# Designing a Minibinder Against YhcF, One Candidate at a Time

The target is YhcF, a GntR-family DNA-binding transcriptional regulator from Novosphingobium.

Target sequence: MSPAHVFEPTYRALRERLLTATWPPGTRLESARLAAQLMVSATPVRDSLNRLLGEGLVVLHPGLGFLVPRLLEQDVRDLLTCQHHMLLHALEDATRSGLDHSVAAADNTADTPLTTRRRALIADLAQACRNRAWGYLAQQIDDRLAPVLHHEAEVLEDVAAELDSLEETWSRARDGGAPLATLIPLLGSFAQRRIAAASALLVRLAG

Starting binder, the first template: MSKESKNEFKKILDAIASVIGDLENKGDTPNKDAIKKLIKKIKDELKTVKSSGKGISSWYISALEQALEYLEEKLK

Co-folded model of the target and the binder:
Amino acid sequence: MSPAHVFEPTYRALRERLLTATWPPGTRLESARLAAQLMVSATPVRDSLNRLLGEGLVVLHPGLGFLVPRLLEQDVRDLLTCQHHMLLHALEDATRSGLDHSVAAADNTADTPLTTRRRALIADLAQACRNRAWGYLAQQIDDRLAPVLHHEAEVLEDVAAELDSLEETWSRARDGGAPLATLIPLLGSFAQRRIAAASALLVRLAG
Amino acid sequence: MSKESKNEFKKILDAIASVIGDLENKGDTPNKDAIKKLIKKIKDELKTVKSSGKGISSWYISALEQALEYLEEKLK
Repeated sequence: MSPAHVFEPTYRALRERLLTATWPPGTRLESARLAAQLMVSATPVRDSLNRLLGEGLVVLHPGLGFLVPRLLEQDVRDLLTCQHHMLLHALEDATRSGLDHSVAAADNTADTPLTTRRRALIADLAQACRNRAWGYLAQQIDDRLAPVLHHEAEVLEDVAAELDSLEETWSRARDGGAPLATLIPLLGSFAQRRIAAASALLVRLAG
Repeated sequence: MSKESKNEFKKILDAIASVIGDLENKGDTPNKDAIKKLIKKIKDELKTVKSSGKGISSWYISALEQALEYLEEKLK
């Protein structure tokens, strides 16, 4: 069995734990301990942590090793502002150039967690842009936001209703039943509500 | 959010879609009367929602305010 067969599942397991806020900010990520928990050797864990470091999902401190990042309130506001502008650009590009029909829409059900629905929607919107580099960078920003927003329904009101409206509007626009620009006010509200709540979101994440 | 608010918001979104569709079909010539009428409708809805005294969804108010900002930009 090649090392790649152990690395990819190890990386995915660690990434999922980071994206879902399993560990509080500042938690030390020790290779030996994680290797025992995942029933793998320390090598694929260390390799995975180095990849996650390159992706901005962990940080490396002298003497303490790998840690879960601790974002400042301004970092969260900056990431949300960047995400908002990147999504508006994607819509503008798709309006002028047409949607890339090779991108599959997410298949969500009534049982799908709100965080999964949010991330699928953002991914769909980012991929509407024909510029593939833009979609990739938008995804990286959303990955960094994911732990901060994981418990957002405990901080923000009506996240389900917000997502229902965004998903319905996106579906109609993707099917040609409405202009893509109908999403602009909803994306503005999405960004502003979370920017305004950045402090409370970080408090919930730490708690 | 109440069923009444969801229904009214859907009507507002449908009206926005119609205005945007008209803009795209007629190039850069906006139907300013239609936009002004929609702005008034949204302002009336905001007044109604804020005066109701019920537990009002902050997302609904925020979405209506963003729709106003978008439409007022189109009048410039």

Every structure and every binding effect described here is a computed prediction, not a measurement, and could be wrong.

## Glycine 21 to alanine, serine 58 to glutamate

Problem: The first candidate changes Gly21 on the binder's helix 1 and Ser58 at the start of its helix 3. What do a small methyl group and a new negative charge do here?

Solution: Predicted affinity increases, and both substitutions enter the template. Ser58 hydrogen-bonds to the target's Arg193; Glu58 packs against that arginine and forms a salt bridge with it. Opposite charges probably suit this spot. Residue 21 only grazes the target's Pro179 before and after, so its share is unclear.

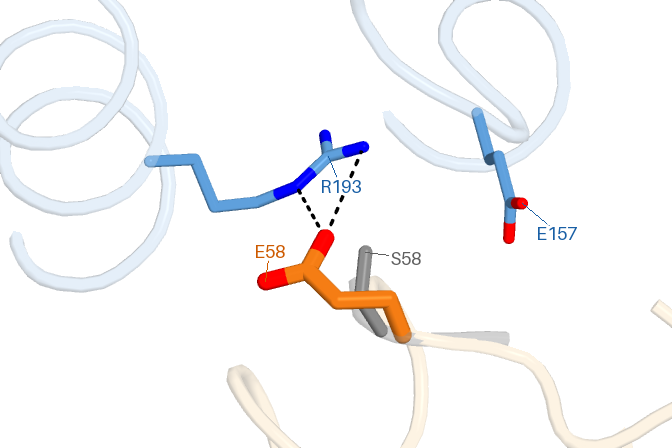
Serine 58 to glutamate beside the target's Glu157 and Arg193, with the old side chain gray, the new one orange and the target's residues blue. In every panel, a dashed line is a polar contact in that particular model; the text counts only contacts that most of the models share.

## Phenylalanine 9 to serine, tryptophan 59 to asparagine

Problem: Two binder aromatics, Phe9 on helix 1 and Trp59 on helix 3, give way to small or polar side chains. Can the interface spare them?

Solution: The pair is predicted to be strongly harmful, and the template stays as it was. Phe9 had packed on the target's Leu186, and Trp59 on Asp158, Ala161, Glu162, Ser165 and Arg193. The candidate has no reliable modelled pose, so its new contacts cannot be read. Losing two large nonpolar surfaces at once is a likely reason, though the two effects cannot be separated.

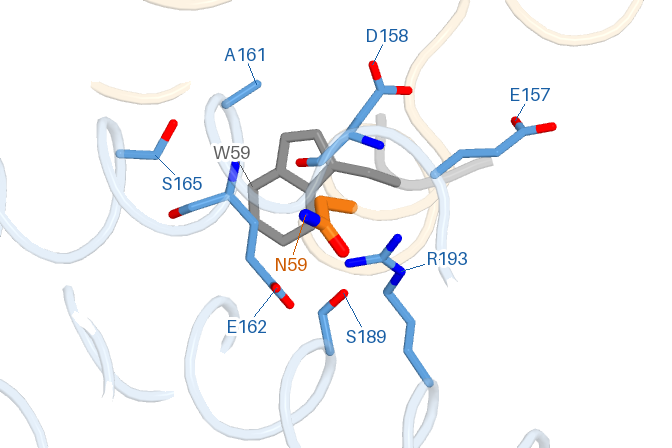
Tryptophan 59 to asparagine, laid onto the earlier design's pose, near the target's Asp158, Ala161, Glu162 and Arg193.

## Phenylalanine 9 to leucine, glutamine 66 to asparagine

Problem: Phe9 is changed again, this time to a smaller nonpolar residue, while Gln66 on helix 3 becomes its shorter relative. How does the template respond?

Solution: This candidate outperforms the template in silico, and both substitutions are kept. Leu9 gives up the packing on the target's Leu186 and only brushes Ser165. Asn66 still packs on Pro185, Gly188 and Ser189, as Gln66 did, and adds a hydrogen bond to Gln192. That extra polar contact may account for the gain, but the pair was tried together.

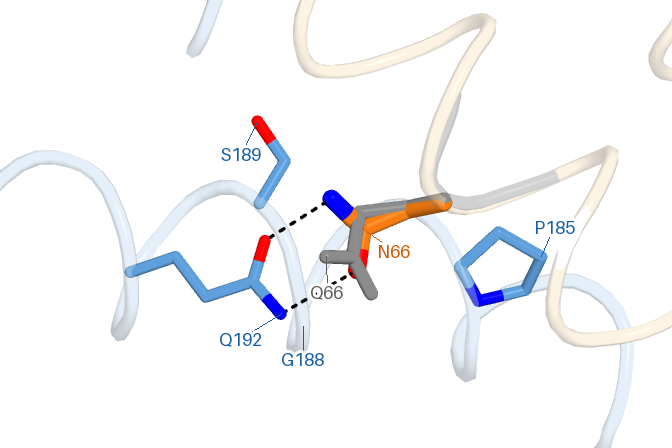
Glutamine 66 to asparagine, with the target's Pro185, Gly188, Ser189 and Gln192.

## Lysine 10 to histidine, serine 62 to threonine

Problem: Lys10 sits on helix 1 and Ser62 on helix 3. Does a ring in place of the lysine chain, plus one extra methyl group, help or hurt?

Solution: The candidate is expected to reduce affinity, so the template is unchanged. Lys10 makes a salt bridge with the target's Glu168, which His10 merely grazes. Thr62 keeps both the hydrogen bond to Ser189 and the packing on Arg193. The lost charge pairing is the likelier cause. Elsewhere, Trp59 loses Asp158, while Pro185 gains packing from Ala67 and loses it from Tyr70.

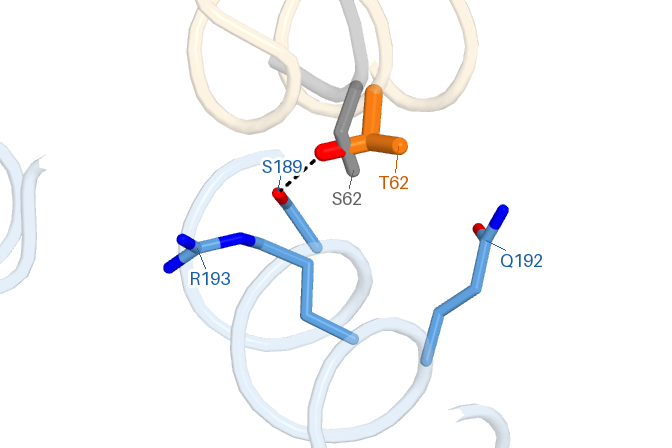
Serine 62 to threonine, near the target's Ser189, Gln192 and Arg193.

## Lysine 10 to arginine, alanine 63 to tryptophan, alanine 67 to isoleucine

Problem: Here Lys10 keeps its positive charge in a different shape, while two small helix 3 alanines become bulky. Is there room?

Solution: The trio underperforms by a wide margin in silico and is dropped. In the template, Lys10 pairs with the target's Glu168, Ala63 lightly touches Leu186 and Ser189, and Ala67 lightly touches Pro185. No trustworthy pose emerges for the candidate. Crowding from the two larger side chains is a plausible reason, but no single substitution can be blamed.

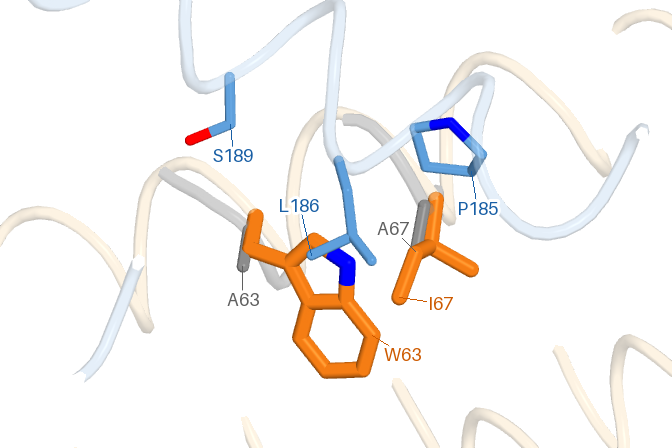
Alanine 63 to tryptophan and alanine 67 to isoleucine, near the target's Pro185, Leu186 and Ser189.

## Glutamate 58 to glutamine, asparagine 66 to aspartate, alanine 67 to leucine

Problem: On helix 3, one substitution removes a negative charge, another adds one, and a third enlarges Ala67. What becomes of the binding prediction?

Solution: Predicted affinity decreases sharply, and the template stands. Glu58 had its salt bridge with the target's Arg193, and Asn66 its packing on Pro185, Gly188 and Ser189 plus the hydrogen bond to Gln192. The model finds no dependable arrangement for the new side chains. Neutral Gln58 cannot form that salt bridge, which may contribute, but the three effects remain entangled.

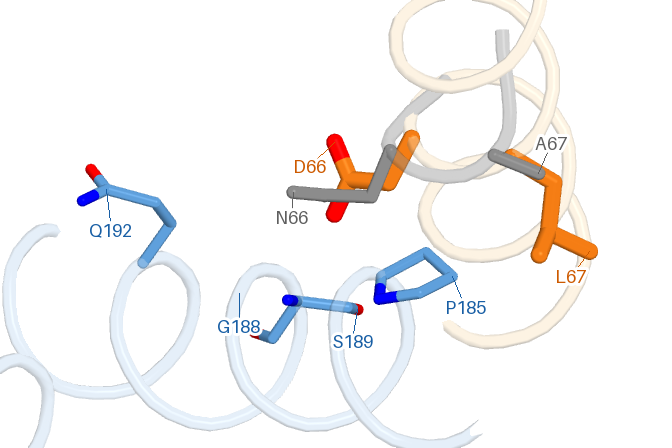
Asparagine 66 to aspartate and alanine 67 to leucine, with the target's Pro185, Gly188, Ser189 and Gln192.

## Isoleucine 20 to alanine, lysine 50 to arginine, tryptophan 59 to phenylalanine

Problem: Ile20 on helix 1 and Trp59 on helix 3 both shrink but stay nonpolar, while Lys50 on helix 2 keeps its charge. Is less bulk a loss?

Solution: The modelled interaction gets stronger, and all three substitutions join the template. Ala20 keeps the target's Pro179 but drops Ala181. Phe59 holds Glu162, Leu186 and Arg193, while Asp158, Ala161 and Ser189 fall away. Residue 50 has no steady target contact either way. Ala17 now packs on Thr182 and Ala67 more firmly on Pro185, though Tyr70 loses Pro185. A smaller aromatic may simply fit better, but the contact changes do not settle the matter.

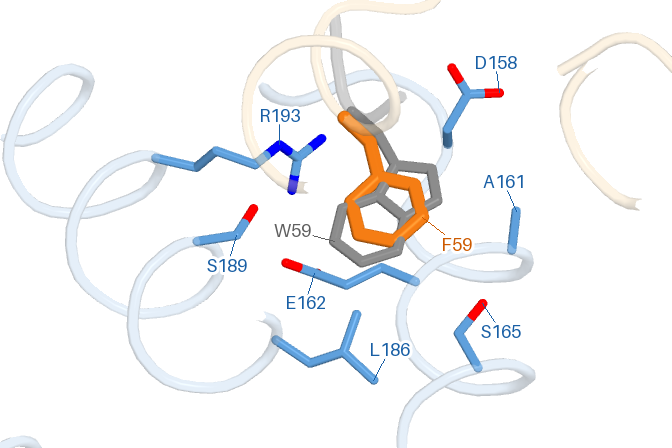
Tryptophan 59 to phenylalanine, among the target's Asp158, Ala161, Glu162, Leu186 and Arg193.

## Alanine 17 to isoleucine, phenylalanine 59 to asparagine, asparagine 66 to glutamine

Problem: This candidate enlarges Ala17 on helix 1, makes residue 59 polar and lengthens residue 66. Does the updated template tolerate that?

Solution: It is predicted to be very harmful, and nothing is carried forward. The template has Ala17 on the target's Thr182, Phe59 on Glu162, Leu186 and Arg193, and Asn66 on Pro185, Gly188 and Ser189 with its hydrogen bond to Gln192. None of these can be traced in the candidate, whose pose is unreliable. Asparagine lacks the nonpolar ring of Phe59, a probable part of the problem.

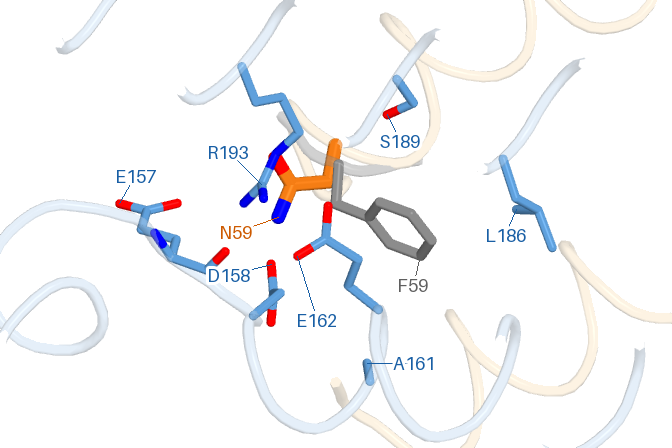
Phenylalanine 59 to asparagine, laid onto the earlier design's pose, near the target's Glu162, Leu186 and Arg193.

## Leucine 9 to phenylalanine, asparagine 66 to glutamine

Problem: Both positions return to their starting residues, but within the newer template. Does the older pair still serve?

Solution: The candidate falls far behind the template in silico, which therefore stays. Phe9 regains packing on the target's Leu186, yet Gln66 loses the hydrogen bond to Gln192 while keeping its other contacts. Leu13 moves from Leu186 to Pro185, Ile16 also reaches Pro185, and Ala17 gains Pro179. Met1 loses its backbone hydrogen bond to Asp158 and its packing on Ala161. The lost polar contacts probably outweigh the added packing.

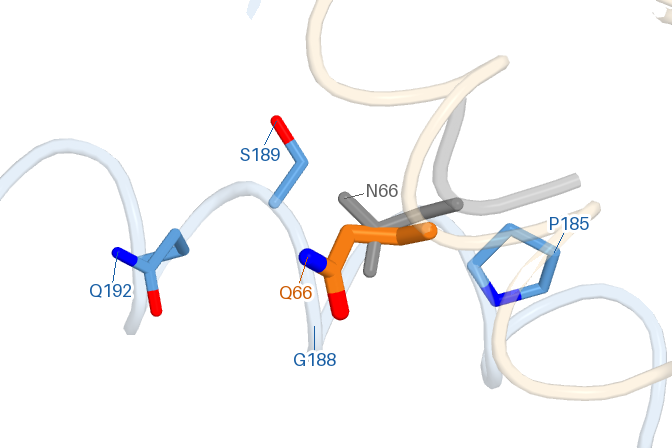
Asparagine 66 to glutamine, with the target's Pro185, Gly188, Ser189 and Gln192.

## Aspartate 14 to glutamate, alanine 20 to arginine, alanine 67 to leucine

Problem: Asp14 on helix 1 grows longer with its charge intact, Ala20 becomes long and positive, and Ala67 becomes bulky. Can these positions take larger residues?

Solution: A large drop in affinity is predicted, and the template is retained. Asp14 had formed a salt bridge with the target's Arg172, while Ala20 packed on Pro179 and Ala67 on Pro185. The candidate yields no pose worth interpreting. Added size at all three sites may be the common difficulty, but their separate effects are unknown.

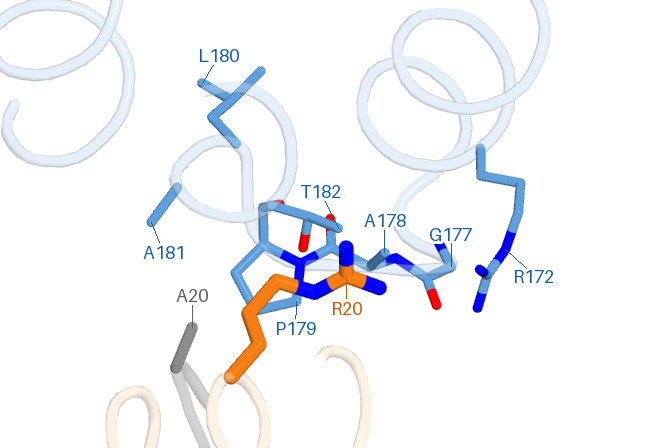
Alanine 20 to arginine, laid onto the earlier design's pose, near the target's Arg172, Pro179, Ala181 and Thr182.

## Alanine 20 to glycine, phenylalanine 59 to tyrosine

Problem: Ala20 loses its methyl group, and Phe59 gains a hydroxyl. Does the extra polar group pay its way?

Solution: The pair is predicted to be harmful, so the template is kept. Gly20 only skims the target's Pro179. Tyr59 retains Glu162 and Arg193 and gains a hydrogen bond to Ser165, but gives up Leu186. Ile16 picks up Thr182 as Ala17 loses it; Glu24 gains Pro179 and Tyr70 gains Pro185. The weaker nonpolar contact at both sites is a reasonable explanation.

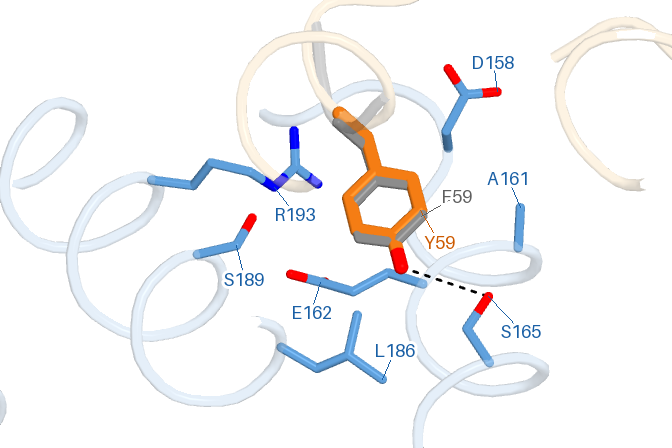
Phenylalanine 59 to tyrosine, among the target's Glu162, Ser165, Leu186 and Arg193.

## Leucine 13 to glutamate, alanine 67 to glutamine

Problem: Leu13 on helix 1 becomes charged, and Ala67 becomes longer and polar. Will the surface opposite accept them?

Solution: The modelled interaction gets weaker, and neither substitution is adopted. Leu13 packs on the target's Leu186, whereas Glu13 only brushes Ser165, Thr169 and Leu186. Gln67 still packs on Pro185. Placing a charge against a nonpolar leucine is the likely cost. Glu24 gains Pro179 and Tyr70 gains Pro185, while Ala17 loses Thr182.

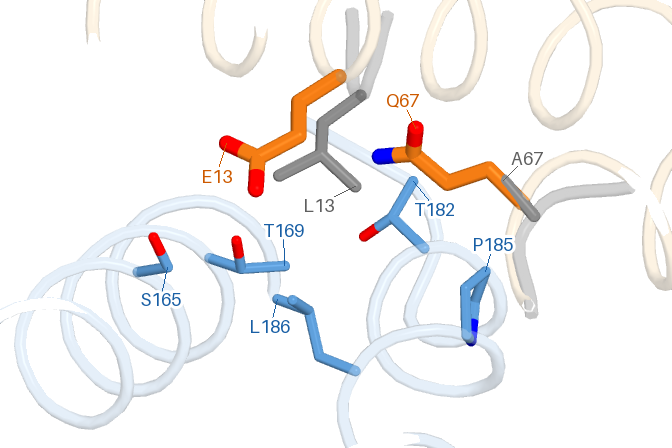
Leucine 13 to glutamate and alanine 67 to glutamine, near the target's Ser165, Thr169, Pro185 and Leu186.

## Leucine 13 to lysine, glutamate 24 to methionine, glutamate 69 to leucine

Problem: Leu13 now takes a positive charge, while Glu24 on helix 1 and Glu69 on helix 3 become nonpolar. Does this redistribution work?

Solution: It is expected to reduce affinity severely, and the template holds. Leu13 had its packing on the target's Leu186; Glu24 lightly touched Thr95, Pro179 and Ala181, and Glu69 lightly touched Gln192. The candidate's pose is too uncertain to show what replaces them. A charge at residue 13 again seems ill-suited to Leu186, though the other two substitutions may matter too.

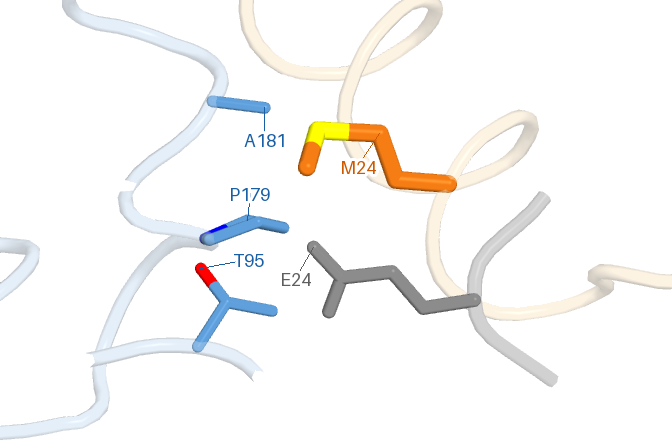
Glutamate 24 to methionine, laid onto the earlier design's pose, with the target's Thr95, Pro179 and Ala181.

## Phenylalanine 59 to arginine, asparagine 66 to serine

Problem: A long positive side chain replaces Phe59, and a shorter polar one replaces Asn66. Can new polar contacts compensate?

Solution: The candidate does much worse than the template in silico and is set aside. Arg59 packs on the target's Ala161, Glu162 and Arg193 and hydrogen-bonds to Ser165, but loses Leu186. Ser66 hydrogen-bonds to the backbone of Pro185, losing Ser189 and Gln192. The whole pose shifts: Leu13 and Ile16 move onto Pro185 and Ala17 onto Pro179, while Met1 loses Asp158 and Ala161 and Asp14 loses its salt bridge with Arg172. Putting a positive charge near Arg193 may be part of the trouble.

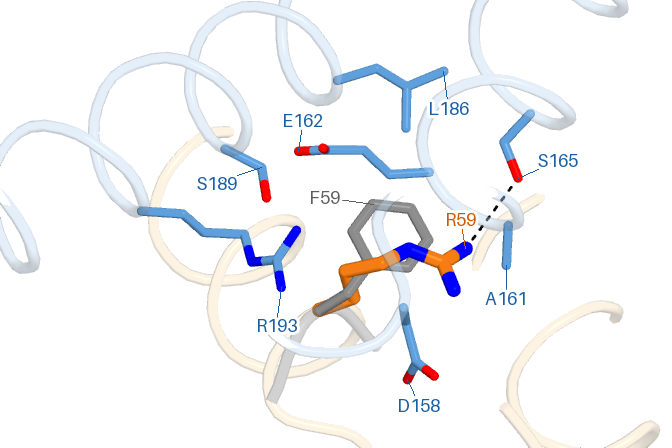
Phenylalanine 59 to arginine, among the target's Ala161, Glu162, Ser165, Leu186 and Arg193.

## Alanine 20 to glutamine, phenylalanine 59 to isoleucine

Problem: Ala20 becomes longer and polar, and Phe59 becomes nonpolar without a ring. Is greasiness alone enough at residue 59?

Solution: Predicted affinity falls steeply, and the template remains in place. Ala20 had packed on the target's Pro179, and Phe59 on Glu162, Leu186 and Arg193. No firm pose is available for comparison. Isoleucine lacks the flat aromatic face of phenylalanine, which may matter, but Gln20 could share the blame.

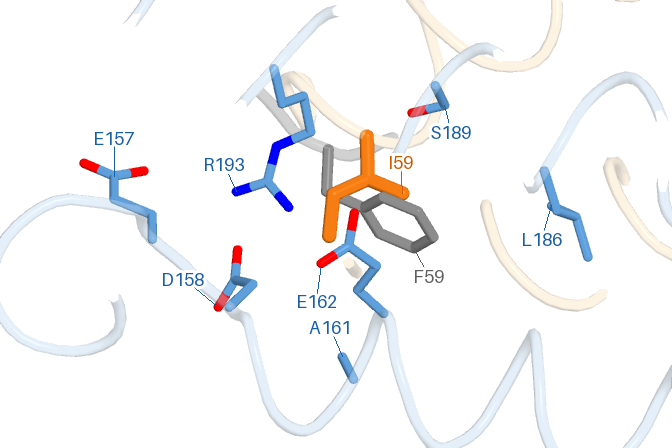
Phenylalanine 59 to isoleucine, near the target's Glu162, Leu186 and Arg193.

## Alanine 21 to leucine, phenylalanine 59 to leucine, alanine 67 to glutamate

Problem: Ala21 grows, Phe59 becomes another ringless nonpolar residue, and Ala67 gains a negative charge. How does this combination fare?

Solution: It is predicted to be strongly harmful, and the template is not replaced. Ala21 had only grazed the target's Pro179, Phe59 had packed on Glu162, Leu186 and Arg193, and Ala67 on Pro185. The modelling gives no settled pose. Loss of the aromatic ring is again a possible factor, alongside a charge set against a proline.

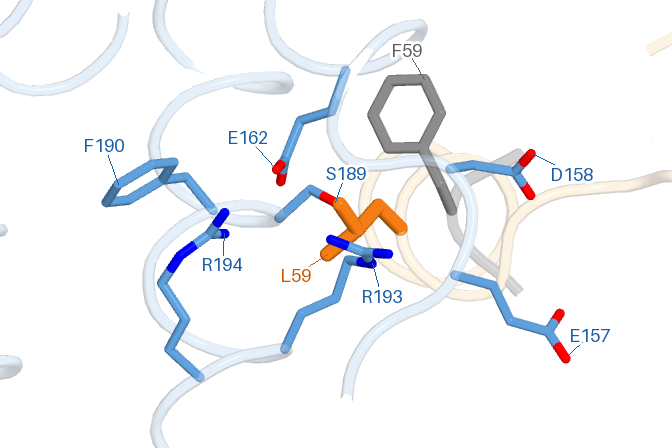
Phenylalanine 59 to leucine, laid onto the earlier design's pose, near the target's Glu162, Ser189 and Arg193.

## The best design and what this target wants

The best design is the template formed by the isoleucine 20, lysine 50 and tryptophan 59 substitutions, on top of the four accepted earlier. Its predicted affinity is far better than the starting binder's.

Final binder sequence: MSKESKNELKKILDAIASVAADLENKGDTPNKDAIKKLIKKIKDELKTVRSSGKGISEFYISALENALEYLEEKLK

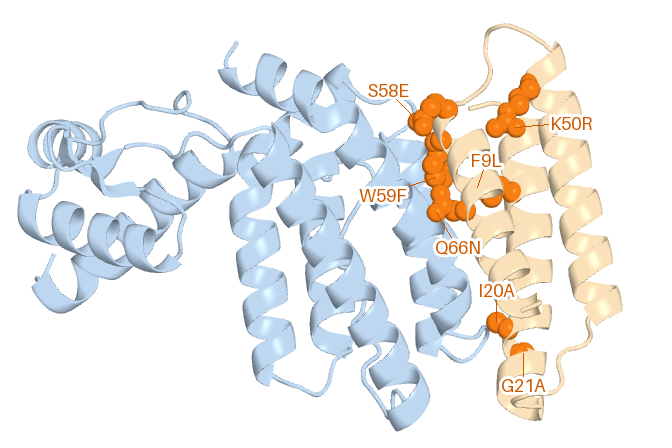
The whole final complex, with the target pale blue, the binder pale orange and the side chains that differ from the start shown as orange spheres.

The predictions favor an aromatic residue at binder position 59, facing the target's Glu162, Leu186 and Arg193. Phenylalanine does best there; asparagine, arginine, isoleucine, leucine and even tyrosine all appear in weaker candidates, though always with a partner substitution. Position 13 favors a nonpolar leucine against Leu186, and both charged replacements coincide with losses.

Charge matters at the edges. Glu58 suits Arg193, and Asp14 pairs with Arg172. Lys10 is best left alone, although its salt bridge with Glu168, seen in earlier templates, is absent from the final interface.

Position 66 favors asparagine, which packs by Pro185 and reaches Gln192. Together with Leu9 it is supported in both directions: the pair helps when introduced and hurts when reversed, though neither residue is tested alone.

Small residues suit the tight places. Alanine at 20 and 67 sits against Pro179 and Pro185 respectively, and every replacement tried at either site belongs to a weaker candidate. Ala17 and Ser62 also look best kept, on thinner evidence. What to avoid, then, is bulk or charge against the prolines, charge against Leu186, and a ringless side chain at position 59. Because substitutions were always combined, these are leanings to test one at a time.